# Designing an antibody Fv against ApaG

Target, ApaG from Anaeromyxobacter dehalogenans: MSTAVTEGIEVTVRSTFRPERSEPGRFLFSYSVRVVNQGEAPAQLVSRHWIIVDANGEREEVVGDGVVGQQPHLEPGEHFEYTSFCVLKTPHGSMRGTYRMVRDDGQAFDATIAPFPLVVPGSLN

Starting Fv: VH: EVQLVQSGAEVKKPGSSVKVSCKASGGNFRRDVISWVRQAPGQGLEWMGGIIIRYDLTNYAQKFQGRVTITADESTSTAYMELSSLRSEDTAVYYCARAKEFYEPISSWGQGTLVTVSS VL: NFMLTQPHSVSESPGKTVTISCTRSSGSIGDNYVYWYQQRPGSAPTTVIYRNDQRASGVPDRFSGSIDSSSNSASLTISGLKTEDEADYYCQSVDIYDILLVFGGGTKLTVL

Structure prediction before any mutation:
């Protein structure tokens, strides 16, 4: 689990290992995200940038429009939740990144996604 | 622009198997998501399954679980769909379809492969 | 799992407006993007609307998409109907939890 607040945008992430969709050498993790606009102005999530690091130190970056097919526009006090997945070759690693947010006046900023672990239970020993 | 070229039409007997190929060009095949969608005569589109190539992760519609196998060969930029235990109701046009991500629109369709199952 | 339900057929005269609905059976229509495909007889489908309301390249601006959270549905609207718009139309979304694509049953549009 991780949380961070950037310019009033709170991003909280929880990860879960999915053993029923995994096999040796291919470990699937779901992650649930909650984005809350705690600020005083609207903001739209327009793109994502993920940094994924496995236990071997191998890094993958994902850049794409929106999240799960959406670009949510959040009024003050509104939230958006979604679940997605990530696959690692190792039984542990981490994810972090940013969401590009755009205000109604066109100003943009990157809301931080604080690092969170992807861990098969018992694999960190 | 990604182009998808499928193998040619096939006539099969009940109980046999068919393997349709789908060769991609003009993109980054490892980053692709390939779906297989069929359409029986006069019927709608039916998603059979797909593969997220970079993860080697396949998912199948429940109706086809156990009869369909989807694979990809990165060295040839070719995806395959194999359907076993064919029946007459499997007569359909089979399409491969490409998207950049599982959650993104299908951006390219193959030309379709007619598979006829007759006794 | 959820289903997407479309009317089996719609018809309307040239120059008029038609709307094709796509209703999601469970969960929110807003959970994932809705895509719309056009299929003419004997041809592979082509994308006409992506991300709920964005036209694919080369699609006339008389095609539009929308979603309605109150009816839990998406709509494809075609104004200024032309005979060339006669085709089958499919909506599509995703089931994120089961990692499946979900197609609507398709709608045959007749322009008469």
């Amino acid at each position: 689990m991780s949380t961070a607040v950037t310019e009033g945008i709170e991003v909280t992430v929880r990860s879960t290992f999915r053993p029923e969709r995994s096999e040796p050498g291919r470990f699937l993790f779901s992650y649930s995200v909650r984005v809350v606009n705690q600020g005083e102005a609207p903001a739209q999530l327009v793109s994502r940038h993920w940094i994924i690091v496995d236990a071997n130190g191998e890094r993958e970056e994902v850049v794409g429009d929106g999240v799960v097919g959406q670009q949510p526009h959040l009024e003050p006090g509104e939230h958006f939740e979604y679940t997605s997945f990530c696959v690692l070759k190792t039984p542990h690693g981490s994810m972090r990144g940013t969401y590009r947010m755009v205000r109604d006046d066109g100003q943009a900023f990157d809301a931080t996604i604080a690092p969170f672990p992807l861990v098969v239970p018992g694999s960190l020993n | 622009e990604v182009q998808l070229v499928q193998s040619g039409a096939e006539v099969k007997k009940p109980g046999s198997s068919v393997k349709v190929s789908c060769k991609a060009s003009g993109g980054n095949f490892r980053r692709d998501v390939i779906s297989w969608v069929r359409q029986a005569p006069g019927q709608g589109l039916e998603w059979m399954g797909g593969i997220i190539i970079r993860y080697d992760l396949t998912n199948y519609a429940q109706k086809f679980q156990g009869r369909v196998t989807i694979t990809a060969d990165e060295s040839t930029s070719t995806a395959y769909m194999e359907l076993s235990s064919l029946r007459s109701e499997d007569t359909a046009v089979y399409y491969c379809a490409r998207a950049k991500e599982f959650y993104e629109p299908i951006s390219s369709w193959g030309q379709g492969t007619l598979v006829t199952v007759s006794s | 799992n959820f289903m997407l339900t479309q009317p089996h057929s719609v018809s309307e005269s040239p120059g008029k407006t038609v709307t094709i609905s796509c209703t999601r059976s469970s969960g929110s229509i807003g959970d994932n993007y809705v895509y719309w495909y056009q299929q003419r007889p004997g041809s592979a489908p082509t994308t006409v609307i992506y991300r709920n309301d964005q036209r694919a390249s080369g699609v006339p601006d008389r095609f539009s998409g929308s979603i309605d959270s109150s009816s839990n549905s998406a709509s494809l609207t075609i104004s200024g109907l032309k005979t060339e718009d006669e085709a089958d139309y499919y909506c599509q979304s995703v089931d994120i939890y089961d990692i499946l694509l979900v197609f609507g049953g398709g709608t045959k549009l007749t322009v008469l």

The site on ApaG combines hydrophobic strand residues (L28, F85, C86, V87), an acidic E60, several arginines (R18, R21, R26, R48) and a loop running from V68 to Q71. All structures and binding outcomes here come from computation, not experiment.

Binder residues are marked VH or VL and numbered sequentially along each chain. Each variant is compared with the parent sequence, the best design so far, and its changes carry forward only where stated.

## CDR-L3 and CDR-H2 around the hydrophobic strands

VL Y97→H, in CDR-L3, is a poorer predicted binder. The tyrosine only grazes ApaG R18, R21 and T83, and the histidine variant cannot be placed reliably, so the contacts leave the loss unexplained.

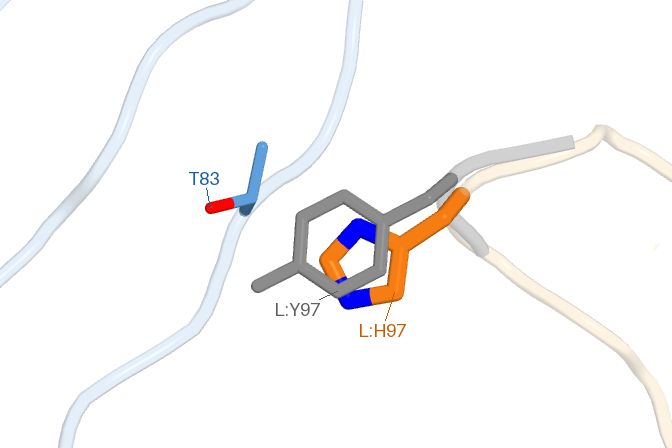
VL Y97→H near ApaG T83, with the old side chain gray, the new one orange and target residues blue. Throughout, dashed lines are the polar contacts of just the one model drawn; the discussion ignores those that don't recur across predictions.

VL I99→M leaves predicted affinity about the same. Both side chains rest against ApaG F85, suggesting that the more flexible methionine adds little to a hydrophobic contact already made.

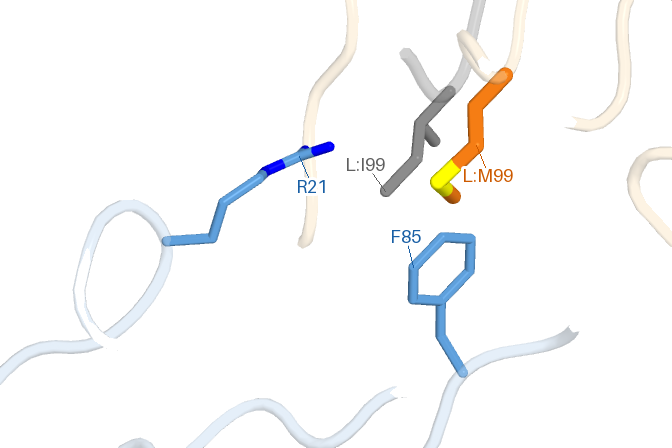
VL I99→M with ApaG R21 and F85.

VH L57→Y, in CDR-H2, comes out ahead in the prediction and joins the parent sequence. Leucine hardly reaches ApaG L28 and F85, whereas tyrosine lies against L28 and V87 and hydrogen-bonds to the R21 backbone. Its longer, hydroxyl-tipped ring seems to suit a nonpolar patch with a polar rim.

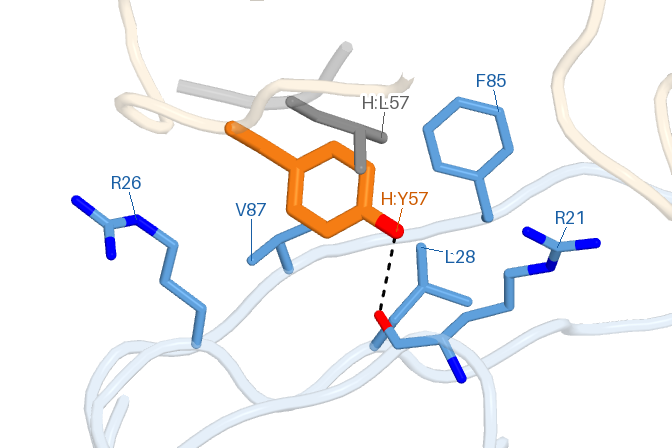
VH L57→Y with ApaG R21, L28, F85 and V87.

VH Y55→W is predicted to bind more tightly and is kept. Where tyrosine contacts only ApaG V87, tryptophan spreads over E60, F85, C86 and V87 and hydrogen-bonds to E60. The larger indole probably buries more of the strand surface.

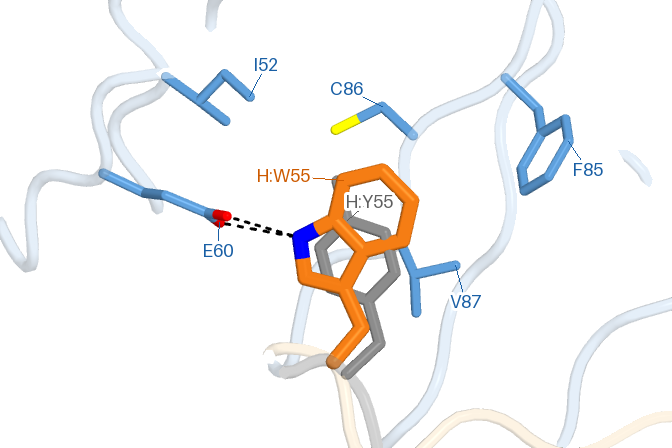
VH Y55→W with ApaG E60, F85, C86 and V87.

Combining VH W55→R, D56→W and Y103→W with VL I99→M makes predicted affinity fall sharply. No reliable bound arrangement emerges. Losing the VH W55 packing and the salt bridge from VH D56 to ApaG R26 is a plausible cause, though the changes cannot be separated.

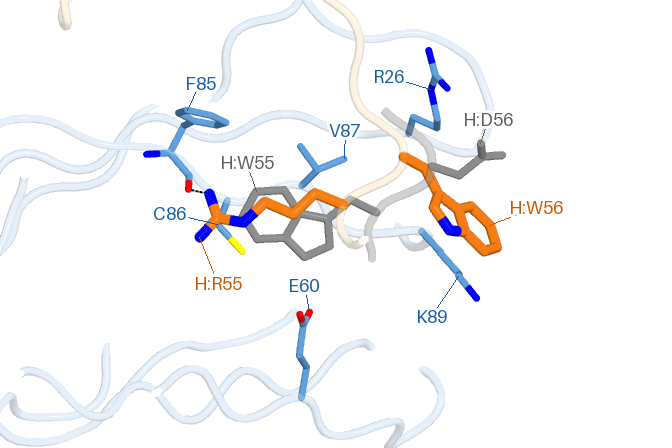
VH W55→R and D56→W with ApaG R26, E60, F85 and V87.

VL Y97→F comes out about level in the prediction. Packing against ApaG R18 is lost, but the backbone hydrogen bond to it survives, so the hydroxyl appears dispensable.

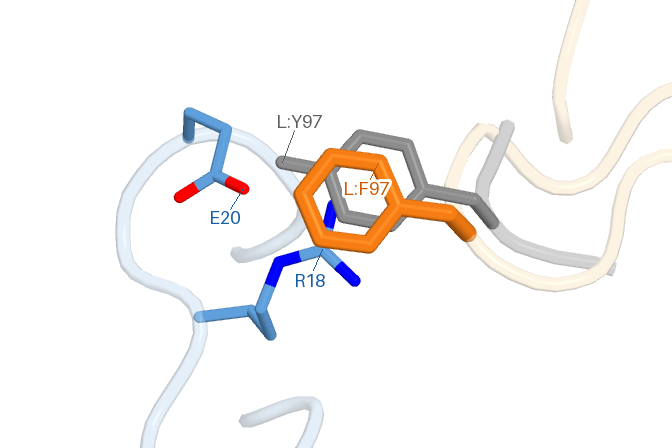
VL Y97→F with ApaG R18 and E20.

## Contacts across the strands and flanking loops

VH W55→Y and Y103→D, together with VL Y33→I and Y97→P, are computed to be unfavorable. VH position 55 retreats to ApaG V87 alone, and VL position 33, in CDR-L1, loses its hydrogen bond to the G69 backbone. A new bond from VH D103 to ApaG S84 apparently does not compensate.

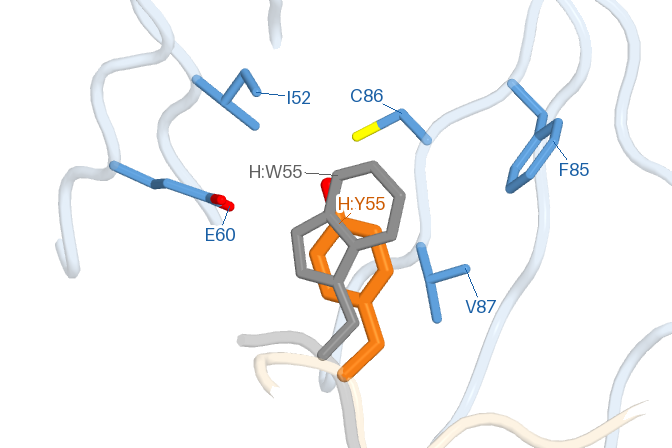
VH W55→Y with ApaG E60, F85, C86 and V87.

The variant with VH W55→Y and VL Y33→H, Y97→D and D98→Q is predicted to bind more weakly. VL D97 gains a salt bridge to ApaG R18, while VL Q98 gives up one to R21. The smaller ring at VH position 55 again covers less surface, which may contribute.

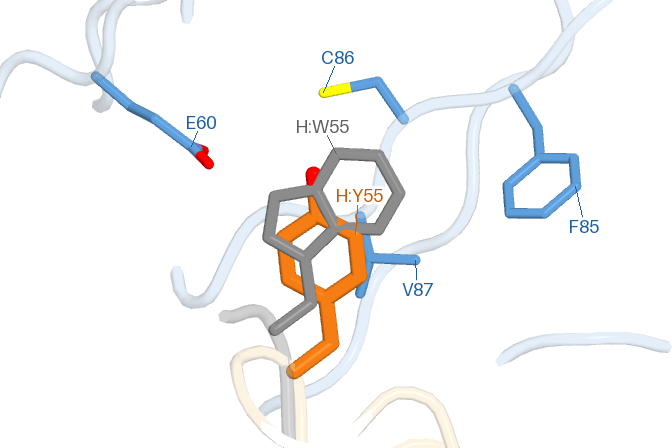
VH W55→Y beside ApaG E60 and F85 to V87.

With VH K100→R and E104→L plus VL N32→D and Y97→F, predicted affinity rises slightly, and all four enter the parent sequence. Only VL F97 makes a steady contact, the existing backbone bond to ApaG R18. Elsewhere, VH R30 replaces VH R31 in pairing with ApaG E60, and VH Y103 reaches ApaG G69. These shifts tie the gain to no single change.

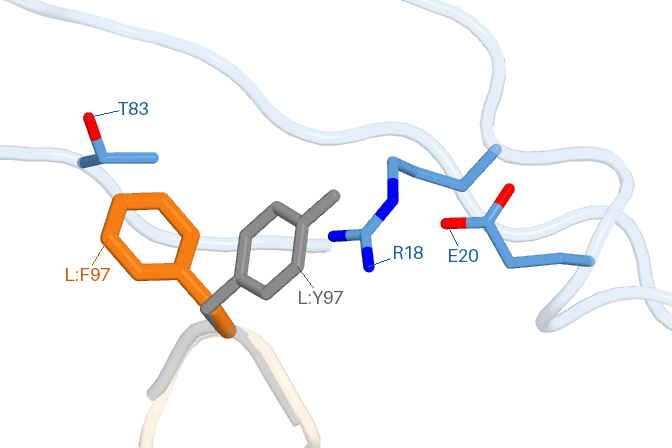
VL Y97→F with ApaG R18, E20 and T83.

VH Y57→E is a much poorer predicted binder, with no dependable placement on the target. The tyrosine lies against ApaG R26, L28 and V87 and bonds to the R21 backbone. Despite the nearby arginines, a carboxylate is probably costly to bury against leucine and valine.

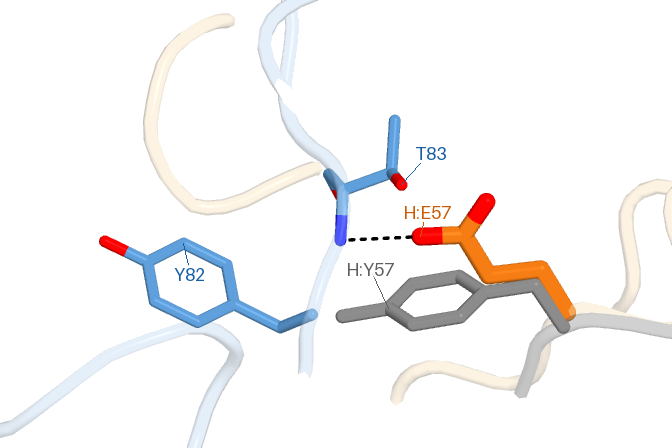
VH Y57→E near ApaG Y82 and T83, with the old binder overlaid on the new pose.

VH W55→Y, D56→G and Y57→L with VL F97→Y come out far behind in the prediction. VH G56 keeps a backbone bond to ApaG R26 but cannot form the salt bridge, and VH L57 contacts only ApaG L28. CDR-H2 thus loses charge pairing and packing together, and both may matter.

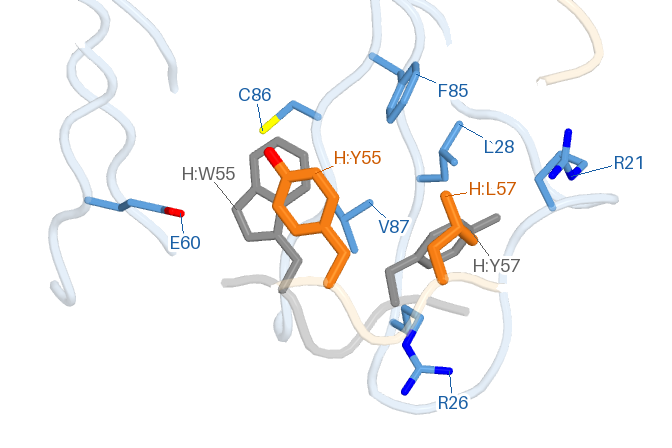
VH W55→Y and Y57→L with ApaG R26, L28, F85 and V87.

## Charged partners and neighboring rings

VH I53→L and R54→I with VL Q54→K and F97→E are computed to be strongly unfavorable. Isoleucine touches ApaG E60 but cannot replace the salt bridge from VH R54. VH W55 and VH F102 also lose contact with ApaG F85, suggesting that the disturbance reaches the hydrophobic patch.

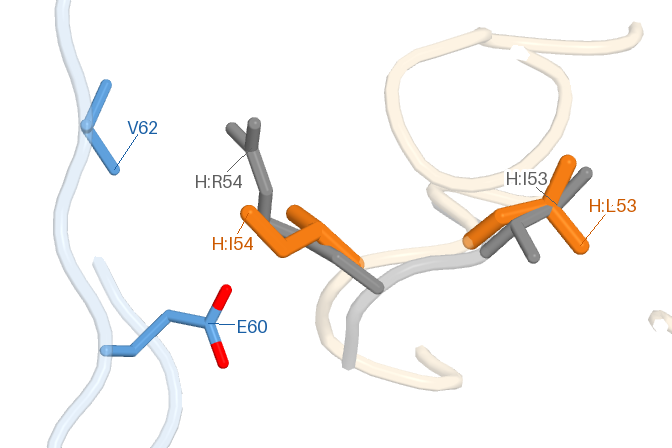
VH R54→I and I53→L with ApaG E60 and V62.

With VL D98→Y, predicted affinity falls. The aspartate forms a salt bridge with ApaG R21, while tyrosine offers only a backbone hydrogen bond. A negative charge seems more useful than a ring beside this arginine.

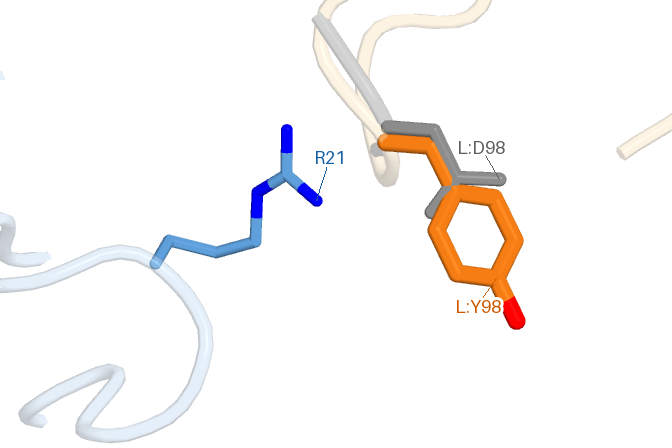
VL D98→Y with ApaG R21.

VH Y103→D with VL D31→N, D53→N and I99→L is predicted to bind far more weakly. In CDR-H3, the tyrosine bonds to ApaG R48 and covers V68 and G69, but the short aspartate merely brushes V68. VL L99 still meets ApaG F85. The lost ring is a likely contributor, though it is not tested alone.

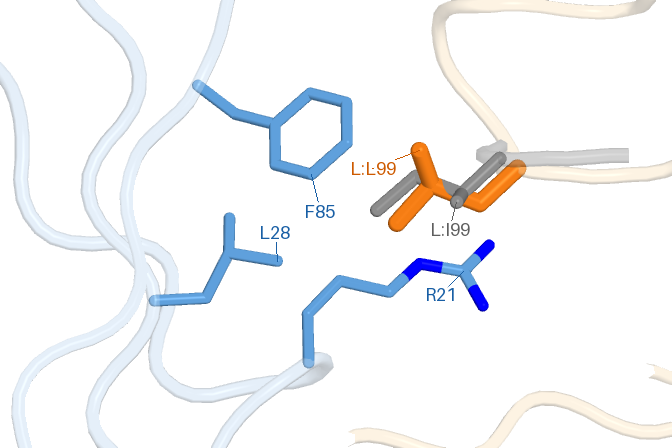
VL I99→L with ApaG R21, L28 and F85.

VH W55→Y on its own makes predicted affinity fall steeply. Tyrosine retains ApaG C86 and V87 but loses F85. The links from VH R54 to ApaG E60 and from VH Y103 to ApaG R48 also disappear. This isolates the value of the tryptophan, which may help seat the surrounding residues as well as itself.

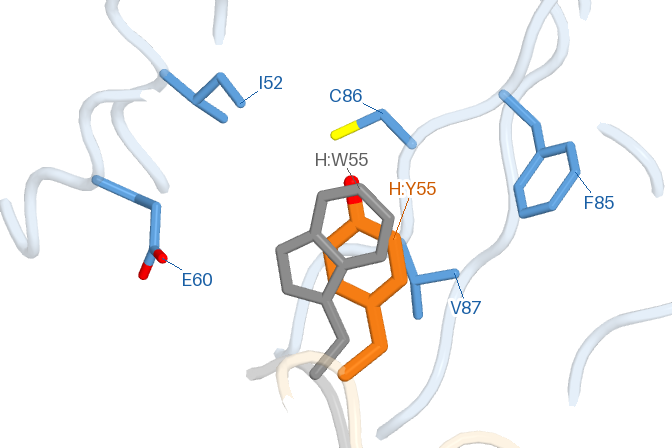
VH W55→Y with ApaG I52, E60 and F85 to V87.

## The V68 loop and the adjoining strands

VL Y33→P is a slightly better predicted binder and passes into the parent sequence. Proline gives up the tyrosine's contacts with ApaG G69 and Q70 and only skims V68. However, VL R51 of CDR-L2 now settles against ApaG G69 and Q70, so removing the bulky ring may let a neighbor take over.

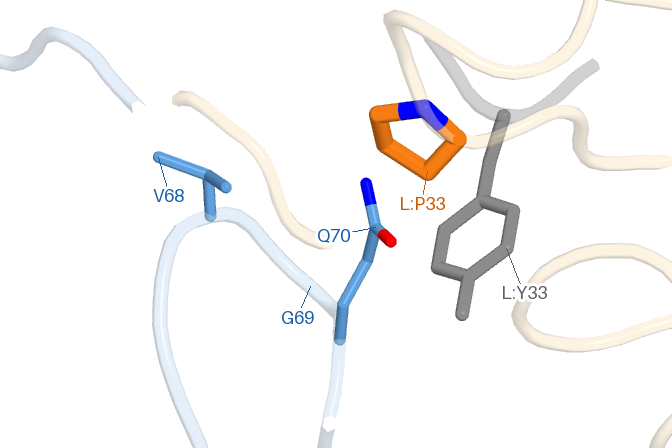
VL Y33→P with ApaG V68, G69 and Q70.

VH D56→Y and Y103→L with VL F97→Y and D98→W give a far poorer predicted binder. The rings replacing the aspartates keep backbone bonds but forfeit the salt bridges to ApaG R26 and R21. VH L103 still contacts ApaG V68 but cannot hydrogen-bond to R48. Stripping these arginines of polar partners probably contributes to the loss.

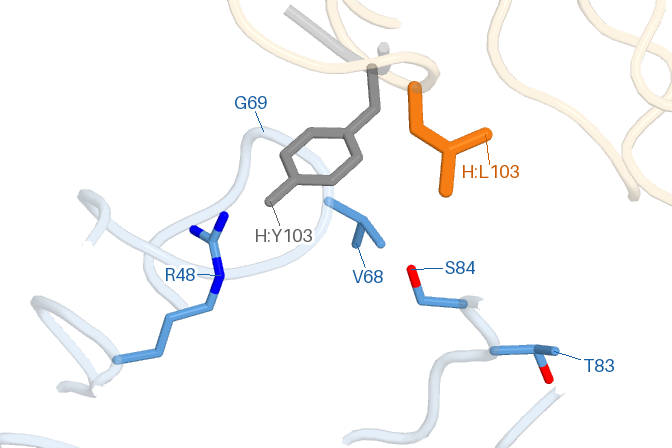
VH Y103→L with ApaG R48, V68 and G69.

VH F102→Y, in CDR-H3, comes out behind in the prediction. Either ring sits against ApaG F85, and polar contacts elsewhere are both gained and lost. The hydroxyl may be awkward to bury, but the contacts give no clear explanation.

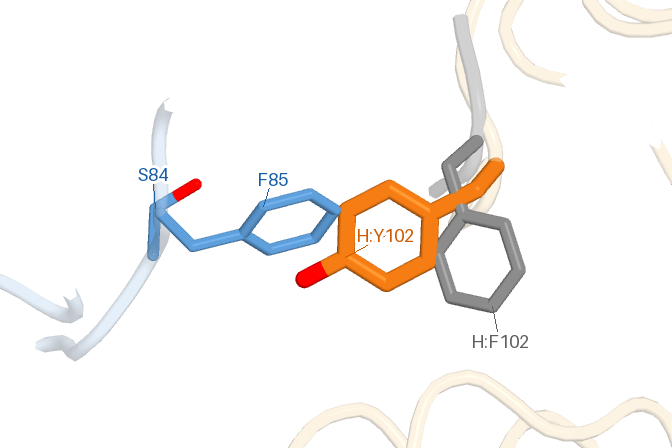
VH F102→Y with ApaG S84 and F85.

VH R54→I, W55→Y and Y57→L with VL F97→S are predicted to bind much more weakly. VH I54 loses the salt bridge to ApaG E60, VH Y55 no longer reaches ApaG F85 or C86, and VH L57 and VL S97 make only glancing contacts. The result fits the single changes at VH positions 55 and 57.

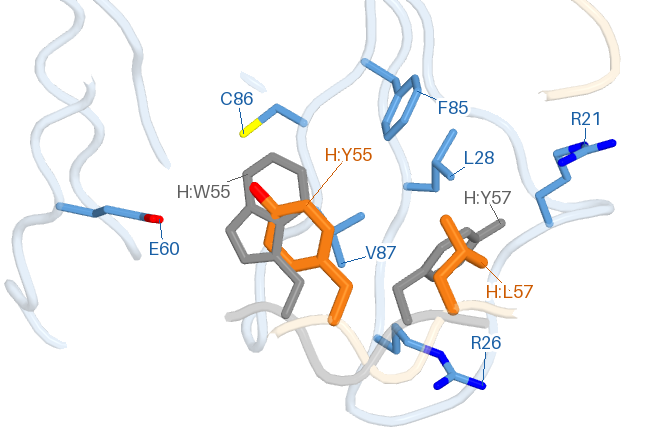
VH W55→Y and Y57→L with ApaG R21, L28, E60, F85 and V87.

## The interface as a whole

The best design carries VH Y55→W, L57→Y, K100→R and E104→L, and VL N32→D, Y33→P and Y97→F. It is predicted to bind far more tightly than the starting Fv, with a confidently modelled interface.

Its sequence: VH: EVQLVQSGAEVKKPGSSVKVSCKASGGNFRRDVISWVRQAPGQGLEWMGGIIIRWDYTNYAQKFQGRVTITADESTSTAYMELSSLRSEDTAVYYCARAREFYLPISSWGQGTLVTVSS VL: NFMLTQPHSVSESPGKTVTISCTRSSGSIGDDPVYWYQQRPGSAPTTVIYRNDQRASGVPDRFSGSIDSSSNSASLTISGLKTEDEADYYCQSVDIFDILLVFGGGTKLTVL

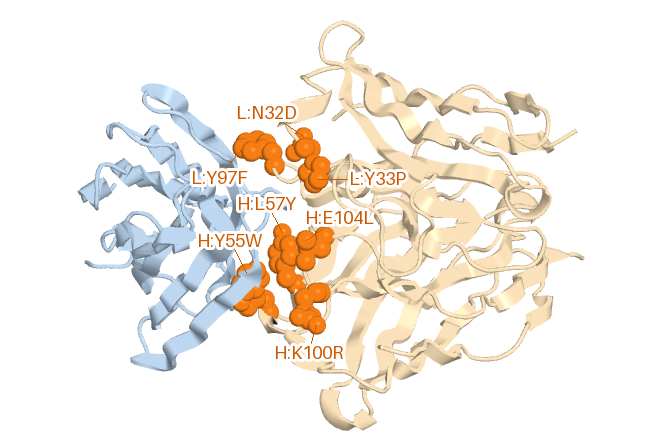
The whole complex, with ApaG pale blue, the Fv pale orange and side chains that differ from the start as orange spheres.

The predictions favor aromatic coverage of ApaG's hydrophobic strands. The clearest evidence is for VH W55 over ApaG F85, C86 and V87, and for VH Y57 against ApaG L28 and V87. VH F102 and an aliphatic residue at VL position 99 add further packing around ApaG F85.

Around this patch, they favor complementary polar groups: VL D98 for ApaG R21 and, judging from combined changes, VH D56 for ApaG R26, VH R54 for ApaG E60 and VH Y103 for ApaG R48. VL position 97 accepts phenylalanine or tyrosine, and VL position 33 needs no aromatic ring.

For predicted binding, the changes to avoid are shrinking or charging the CDR-H2 aromatics, adding a hydroxyl to VH F102, and trading salt bridges for uncharged bulk.